Fitting a nanobody to a charged face of MoaD

How does a binder hold on to a surface that mixes acids, arginines and small nonpolar side chains? Charged groups need partners to repay the water they lose, while alanine and proline offer only shallow patches to pack against. This is the problem posed by our site on MoaD, a molybdopterin synthase subunit from an unclassified Nocardiopsis. All structures here are computed, and every gain or loss in binding is a prediction that no measurement has confirmed.

Target sequence: MRVTVHLTSVLRVDAEGATHVPLEVEDGTELRGVLDALAARHPGLDRRIRDEQGALRRYVNVFVDQDECRSVGGLEAPVHDGSDVRLLPSVAGG

Starting nanobody: EVQLVESGGGLVQAGGSLRLSCAASGSISDKSIRRWYRQAPGKQRELVASIYYNGRTYYVDSVKGRFTISRDNAENTLYLQMNSLKPEDTAVYYCWDLNVGYIVIRYWGQGTQVTVSS

Structure prediction before any mutation:
Amino acid sequence: MRVTVHLTSVLRVDAEGATHVPLEVEDGTELRGVLDALAARHPGLDRRIRDEQGALRRYVNVFVDQDECRSVGGLEAPVHDGSDVRLLPSVAGG
Amino acid sequence: EVQLVESGGGLVQAGGSLRLSCAASGSISDKSIRRWYRQAPGKQRELVASIYYNGRTYYVDSVKGRFTISRDNAENTLYLQMNSLKPEDTAVYYCWDLNVGYIVIRYWGQGTQVTVSS
């Protein structure tokens, strides 16, 4: 299935300037697997969004389509073919 | 298709060392991520260590300074050197590979038992 990850400007530095990253993953892959695939393409980016235990950093919001992931299972959130995954670090000036 | 086979597990006394190996068969991408996970009885499987294709490594806090993840790309083998073992390290250890081809696929090994006696 195809999934597109969308990056805000602060994250693009660690993704060689990319605004979005198209990924092809196995059918039935959950959000954790999508982020793993992203990390394989851009290792430096993963450190920005997950800690050394693999958990999402508190200041990073991830949306799977219209849902903020913590409301639908966190890293186990379901992902569908054609889903958009948005990475929104909460740098809101602090 | 990738098959992962762990070896090197066993019974060891606390303070001892073990070296786990994970042989991979099939085509391994040069952009893979490789990991060790473990699962103790009655607990959820947890990440232990990761190594990225660029050599970057990460460890869970409970094993930092005691465990070292490494790989030998010529032999398609992943290693976990485990030093200063504690009874809390007792678990089934699983090799994990993220194969990055046209489709990104996750592979699991069958697991190897590590038992640390006090």
């Amino acid at each position: 299935m195809r999934v597109t990850v969308h990056l805000t400007s602060v994250l693009r530095v660690d993704a060689e300037g990319a605004t979005h990253v198209p990924l092809e993953v196995e059918d039935g892959t959950e959000l954790r697997g999508v982020l793993d695939a992203l990390a394989a393409r851009h290792p430096g980016l993963d450190r920005r969004i997950r800690d050394e235990q693999g958990a999402l950093r508190r200041y990073v919001n991830v949306f799977v389509d219209q849902d903020e992931c913590r409301s639908v299972g966190g890293l186990e959130a379901p992902v569908h073919d054609g889903s958009d995954v948005r990475l929104l670090p909460s740098v809101a000036g602090g | 298709e990738v098959q992962l086979v762990e070896s090197g597990g066993g019974l060891v006394q606390a303070g001892g060392s073990l070296r786990l190996s994970c042989a991979a068969s099939g085509s391994i991408s040069d952009k893979s991520i490789r990991r060790w996970y473990r699962q103790a009885p009655g607990k959820q499987r947890e990440l232990v260590a990761s190594i990225y294709y660029n050599g970057r490594t990460y460890y869970v806090d409970s094993v930092k300074g005691r465990f070292t993840i490494s790989r030998d790309n010529a032999e398609n083998t992943l290693y976990l050197q485990m030093n200063s073992l504690k009874p809390e390290d007792t678990a089934v250890y699983y090799c994990w590979d993220l194969n990055v081809g046209y489709i990104v696929i996750r592979y699991w090994g069958q697991g190897t038992q590590v038992t640390v006696s006090s």

Residues are numbered sequentially along each chain, not by an antibody scheme. Every change is made in the binder, and each step is compared with the parent sequence, the best design up to that point.

What does Tyr59Ser do? This tyrosine, in the binder's CDR2 loop, only grazes the target's Glu52.

Result: The variant scores below the parent sequence, and its placement on the target is uncertain. So faint a contact does not explain the loss; the ring may support the nanobody's own structure.

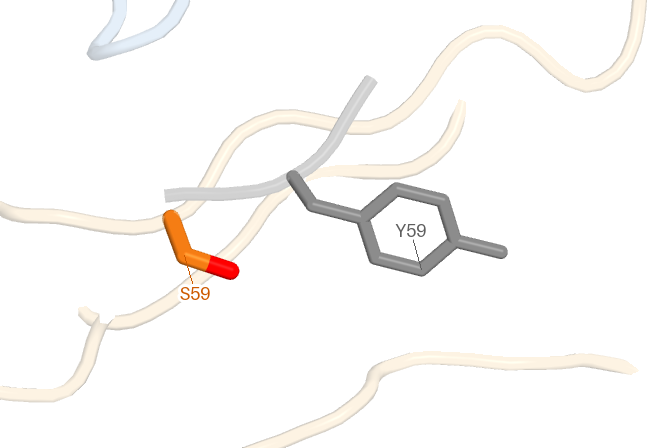
Tyr59Ser, with no target residue near enough to draw; close-ups show old side chains in gray, new ones in orange and target residues in blue. Here and below, any dashes link polar atoms that lie close in one sampled model; the text goes by what most predictions agree on, which may be fewer bonds.

How does Tyr52Phe fare? In CDR2, Tyr52 rests on the target's Ala39 and Pro43 and forms a hydrogen bond with its Asp46.

Result: The calculation disfavors it and finds no reliable pose. Phenylalanine keeps the ring but lacks the hydroxyl, which suggests that the bond to the acid matters.

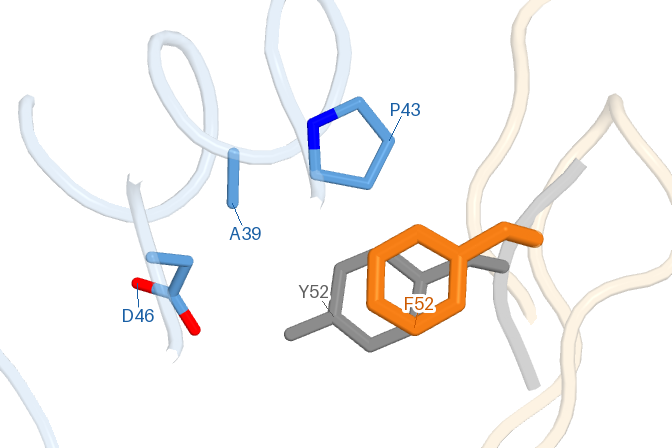
Tyr52Phe beside the target's Ala39, Pro43 and Asp46.

What about Tyr52Trp, which offers a larger ring to the same alanine, proline and aspartate?

Result: It is predicted to bind more weakly, with no dependable arrangement. Tryptophan can donate a hydrogen bond, but from a different position, so it probably cannot reproduce tyrosine's combination of packing and bonding.

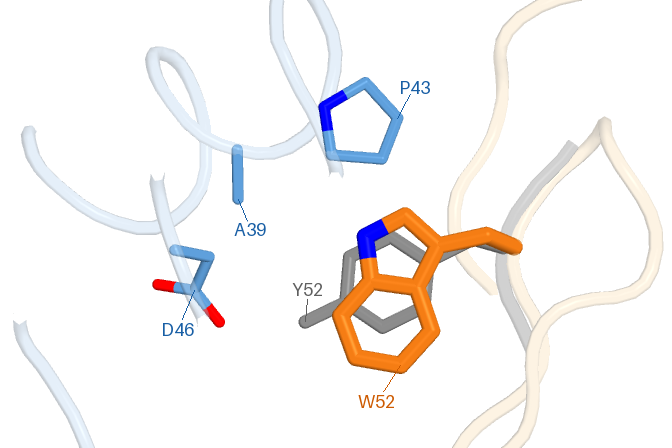
Tyr52Trp, laid onto the parent's pose, near the target's Ala39, Pro43 and Asp46.

What happens with Val104Asn in CDR3? The valine packs against the target's Ala37, while its backbone hydrogen-bonds to the backbones of the target's Glu24 and Glu26.

Result: Asparagine is disfavored by the calculation, and the pose is unresolved. Valine suits both an extended backbone and a nonpolar neighbor, and a polar amide likely serves neither as well.

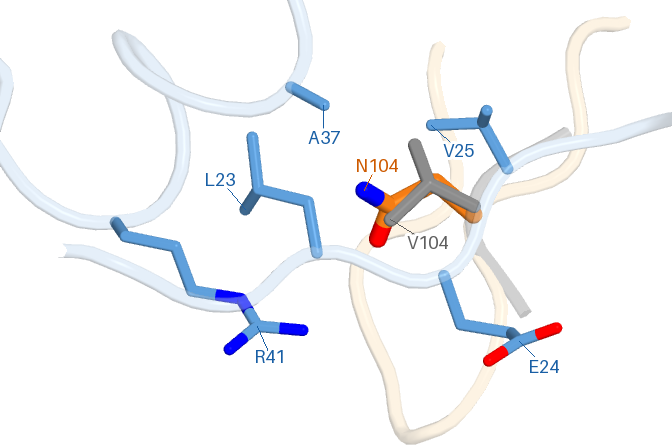
Val104Asn, laid onto the parent's pose, with the target's Leu23, Glu24, Val25, Ala37 and Arg41.

What follows from Tyr53Phe? This CDR2 tyrosine lies against the target's Pro43.

Result: The design scores below its parent and cannot be placed with confidence. Phenylalanine should also be able to pack on proline, so that contact leaves the cost of losing the hydroxyl unexplained.

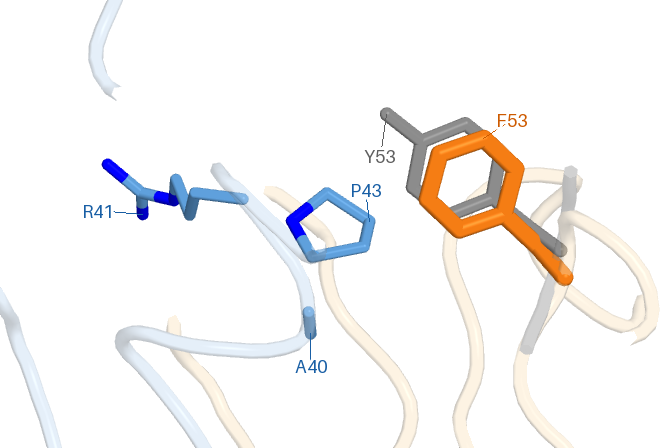
Tyr53Phe near the target's Ala40, Arg41 and Pro43.

How does the interface respond to Arg106Tyr? The CDR3 arginine forms a salt bridge with the target's Glu30.

Result: Binding is predicted to be weaker, and no clear pose emerges. A neutral ring cannot replace the charge pairing, which may account for the drop.

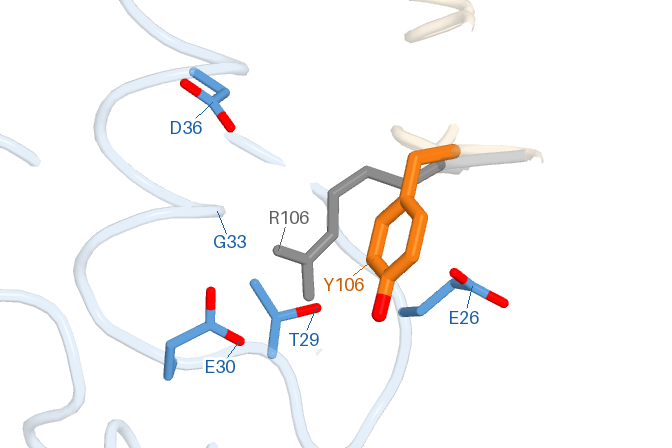
Arg106Tyr, laid onto the parent's pose, with the target's Glu26, Thr29, Glu30, Gly33 and Asp36.

And Arg106Thr, which puts a small polar residue in place of that partner for Glu30?

Result: This is also disfavored by the calculation, with its binding mode in doubt. Two unlike neutral residues give the same answer, suggesting that positive charge or long reach helps beside these acids.

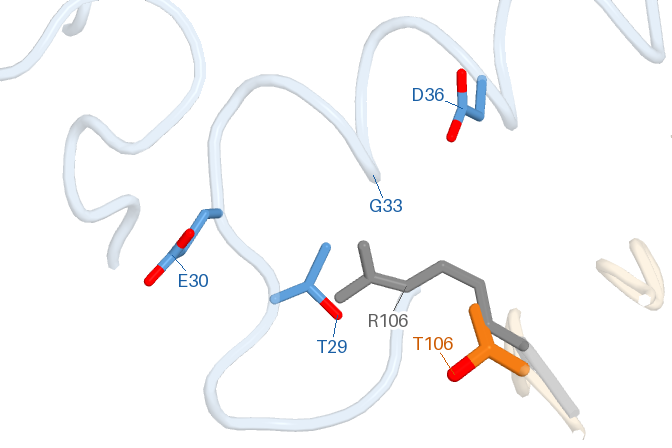
Arg106Thr with the target's Thr29, Glu30, Gly33 and Asp36.

What does Tyr53Glu bring, exchanging the ring on the target's Pro43 for an acid?

Result: It scores below the parent sequence and lacks a trustworthy pose. Glutamate probably covers proline poorly, though the phenylalanine result shows that a ring alone is not enough.

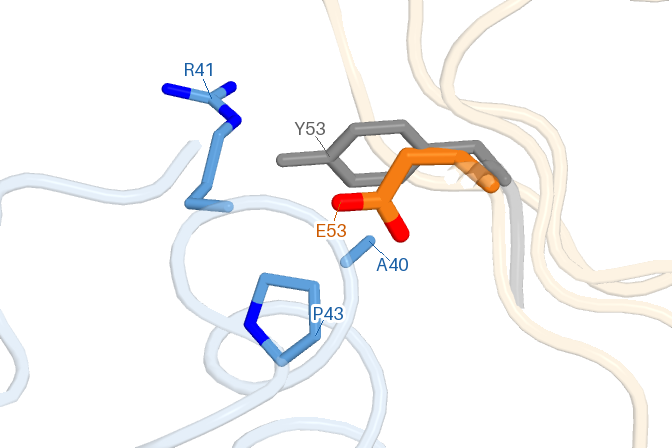
Tyr53Glu, laid onto the parent's pose, near the target's Ala40, Arg41 and Pro43.

What is the effect of Ile33Val in CDR1? The isoleucine sits against the target's Ala39 and Ala40.

Result: The variant is predicted to bind more weakly, and its position is uncertain. Alanines project very little from a helix, so a side chain one carbon smaller may fit them less closely.

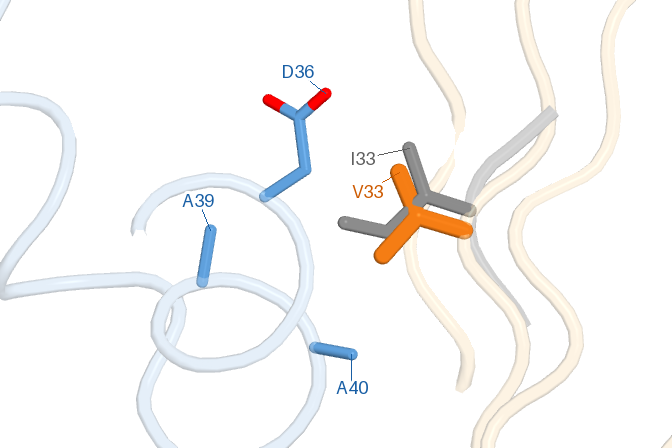
Ile33Val facing the target's Asp36, Ala39 and Ala40.

How do Tyr53Met and Ile105Lys behave together? Tyr53 covers the target's Pro43, and Ile105 in CDR3 leans on its Glu26.

Result: The calculation disfavors the pair and settles on no convincing pose. Lysine could in principle pair with the glutamate, but both changes replace existing packing, and their effects cannot be separated.

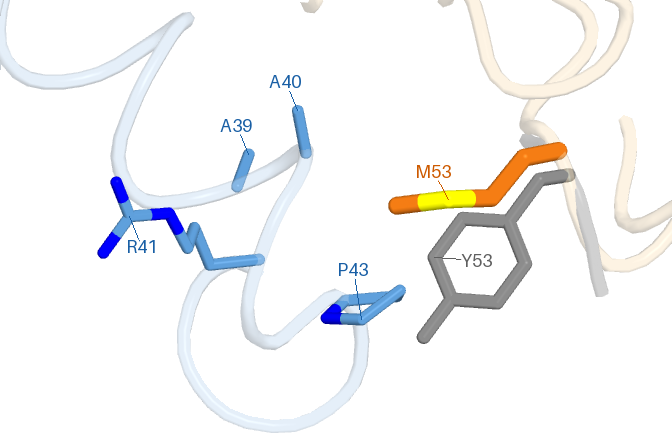
Tyr53Met with the target's Ala39, Ala40, Arg41 and Pro43.

What comes of Arg56Met with Tyr58Ser, both in CDR2? Arg56 only brushes the target's Pro43, Gly44 and Arg47, while Tyr58 packs against that same Arg47.

Result: The pair scores far above the parent sequence, and both changes are carried forward. Met56 packs on Pro43 and Arg47, Ser58 hardly reaches Arg47, and the binder's Tyr52 loses its contact with Ala39. Replacing a positive charge beside a target arginine with a flexible nonpolar chain plausibly helps, but neither change is tested alone.

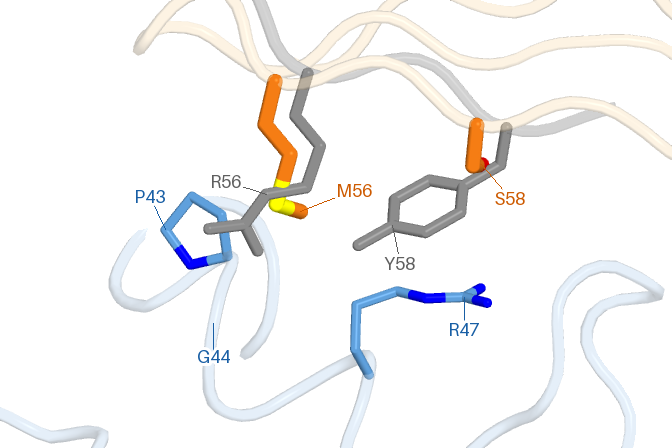
Arg56Met and Tyr58Ser around the target's Pro43, Gly44 and Arg47.

Where do Ser58Asp and Tyr59His lead? The serine makes only glancing contact with the target's Arg47, as the tyrosine does with its Glu52.

Result: This design is predicted to bind far more weakly, with no reliable placement. Aspartate might seem a partner for Arg47, but the target's Asp46 and Glu52 are also nearby and could repel it. Losing Tyr59, already costly once, may contribute as well.

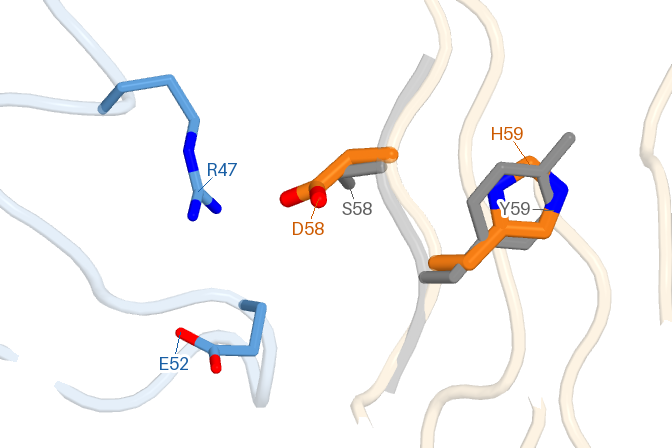
Ser58Asp and Tyr59His, laid onto the parent's pose, beside the target's Arg47 and Glu52.

What does Arg35His do? This CDR1 arginine forms a salt bridge with the target's Asp36, but also lies near the like charge of its Arg50.

Result: It is strongly disfavored by the calculation, and the pose becomes uncertain. Histidine is shorter and mostly neutral, so the likely loss of the salt bridge seems to outweigh any relief from repulsion.

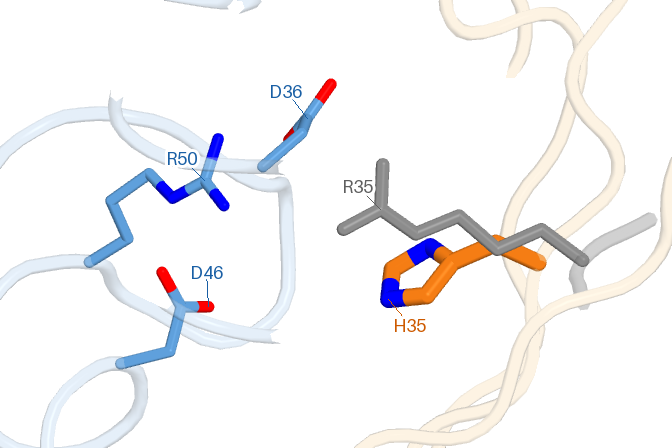
Arg35His among the target's Asp36, Asp46 and Arg50.

How does Ser58Arg fare, placing a long, positive side chain where serine scarcely meets the target's Arg47?

Result: It is predicted to bind far more tightly and becomes the parent sequence. Arg58 forms a salt bridge with the target's Asp46, packs on Arg47 and Glu52, and hydrogen-bonds to the backbone of Arg50 and Asp51. Its reach and several donor groups probably explain the gain. That gain comes despite the target's Arg57 nearby and the loss of the bridge from the binder's Arg106 to Glu30, so that bridge is apparently dispensable in this design.

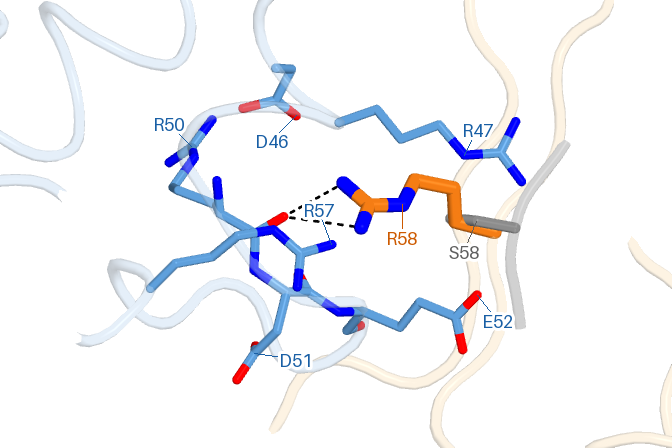
Ser58Arg with the target's Asp46, Arg47, Arg50, Asp51, Glu52 and Arg57.

What about Val104Arg? In the current parent, the valine still packs on the target's Ala37 and keeps its backbone bond to Glu24.

Result: The variant scores far below the parent sequence, without a credible pose. Acids lie nearby, but together with the asparagine result this points to a spot that prefers a compact nonpolar side chain.

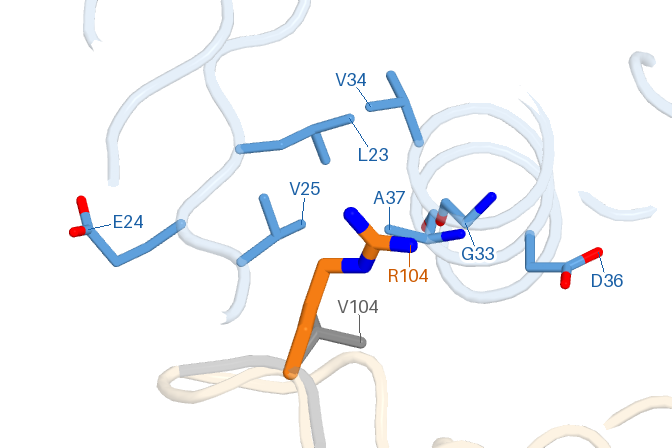
Val104Arg, laid onto the parent's pose, with target residues including Glu24, Val25, Asp36 and Ala37.

What happens when Tyr52Gly is combined with Leu98Ile? Tyr52 now packs on the target's Pro43 and Asp46 and hydrogen-bonds to the latter, while Leu98 in CDR3 rests on its Asp36.

Result: The calculation strongly disfavors the combination and cannot place it reliably. Glycine removes both ring and hydroxyl, a likely cost given the earlier changes at this position, but the share due to Ile98 is unknown.

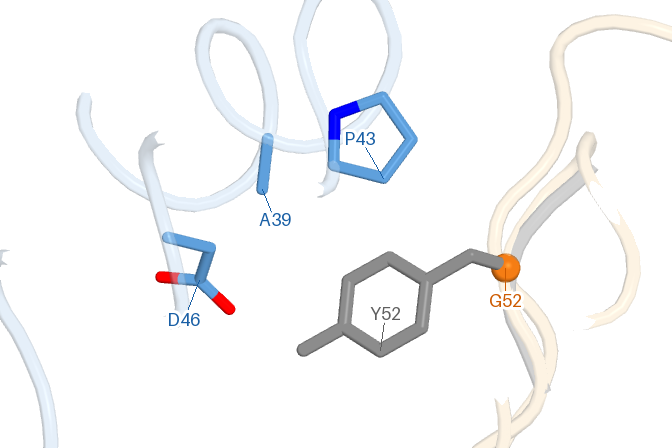
Tyr52Gly, laid onto the parent's pose, near the target's Ala39, Pro43 and Asp46.

What does Ile33Leu do, moving the branch point of the side chain that lies on the target's Ala39 and Ala40?

Result: It is favored by the calculation and is kept. Leu33 touches only Ala40, but the binder's Tyr52 regains Ala39 and its Leu98 gains Ala37. Leucine keeps the bulk that valine lacks, and its shape may let its neighbors settle closer to the helix.

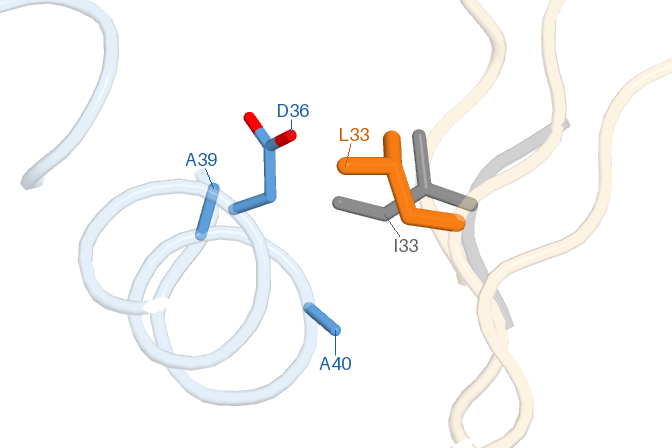
Ile33Leu against the target's Asp36, Ala39 and Ala40.

That design is the best overall. It differs from the start by Ile33Leu, Arg56Met and Tyr58Arg, scores far above it, and has a confidently modelled interface.

Final nanobody: EVQLVESGGGLVQAGGSLRLSCAASGSISDKSLRRWYRQAPGKQRELVASIYYNGMTRYVDSVKGRFTISRDNAENTLYLQMNSLKPEDTAVYYCWDLNVGYIVIRYWGQGTQVTVSS

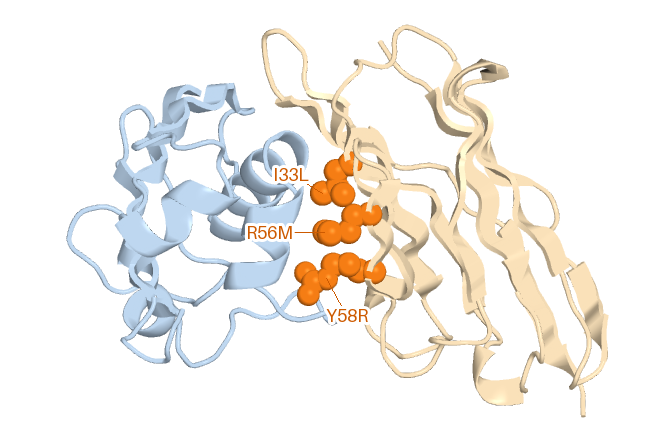
The final complex, with the target in pale blue, the binder in pale orange and side chains that differ from the start as orange spheres.

What, then, does this target want? The predictions favor long, positive side chains aimed at its helical acids: the binder's Arg35 for Asp36, and Arg58 for Asp46 and the loop backbone beyond it. They favor tyrosine at binder position 52, where one residue covers Ala39 and Pro43 and bonds to Asp46. The target's nonpolar patches suit Leu33 on Ala40, Val104 on Ala37 and Tyr53 on Pro43, joined there by Met56, whose individual benefit is untested.

Around this core, the modelled binder pairs the backbone of Val104 with the target's Glu24, packs Trp96 and Leu98 on Asp36, and bridges framework Lys64 to Glu52. The predictions also favor keeping Tyr59 and Arg106, although their contacts do not fully explain why. They argue against replacing Tyr52 or Tyr53, even with phenylalanine, against shrinking position 33 or swapping Arg35 for histidine, and against polar or charged residues at 104. An acid at 58 is doubtful too, though it is seen only alongside another change.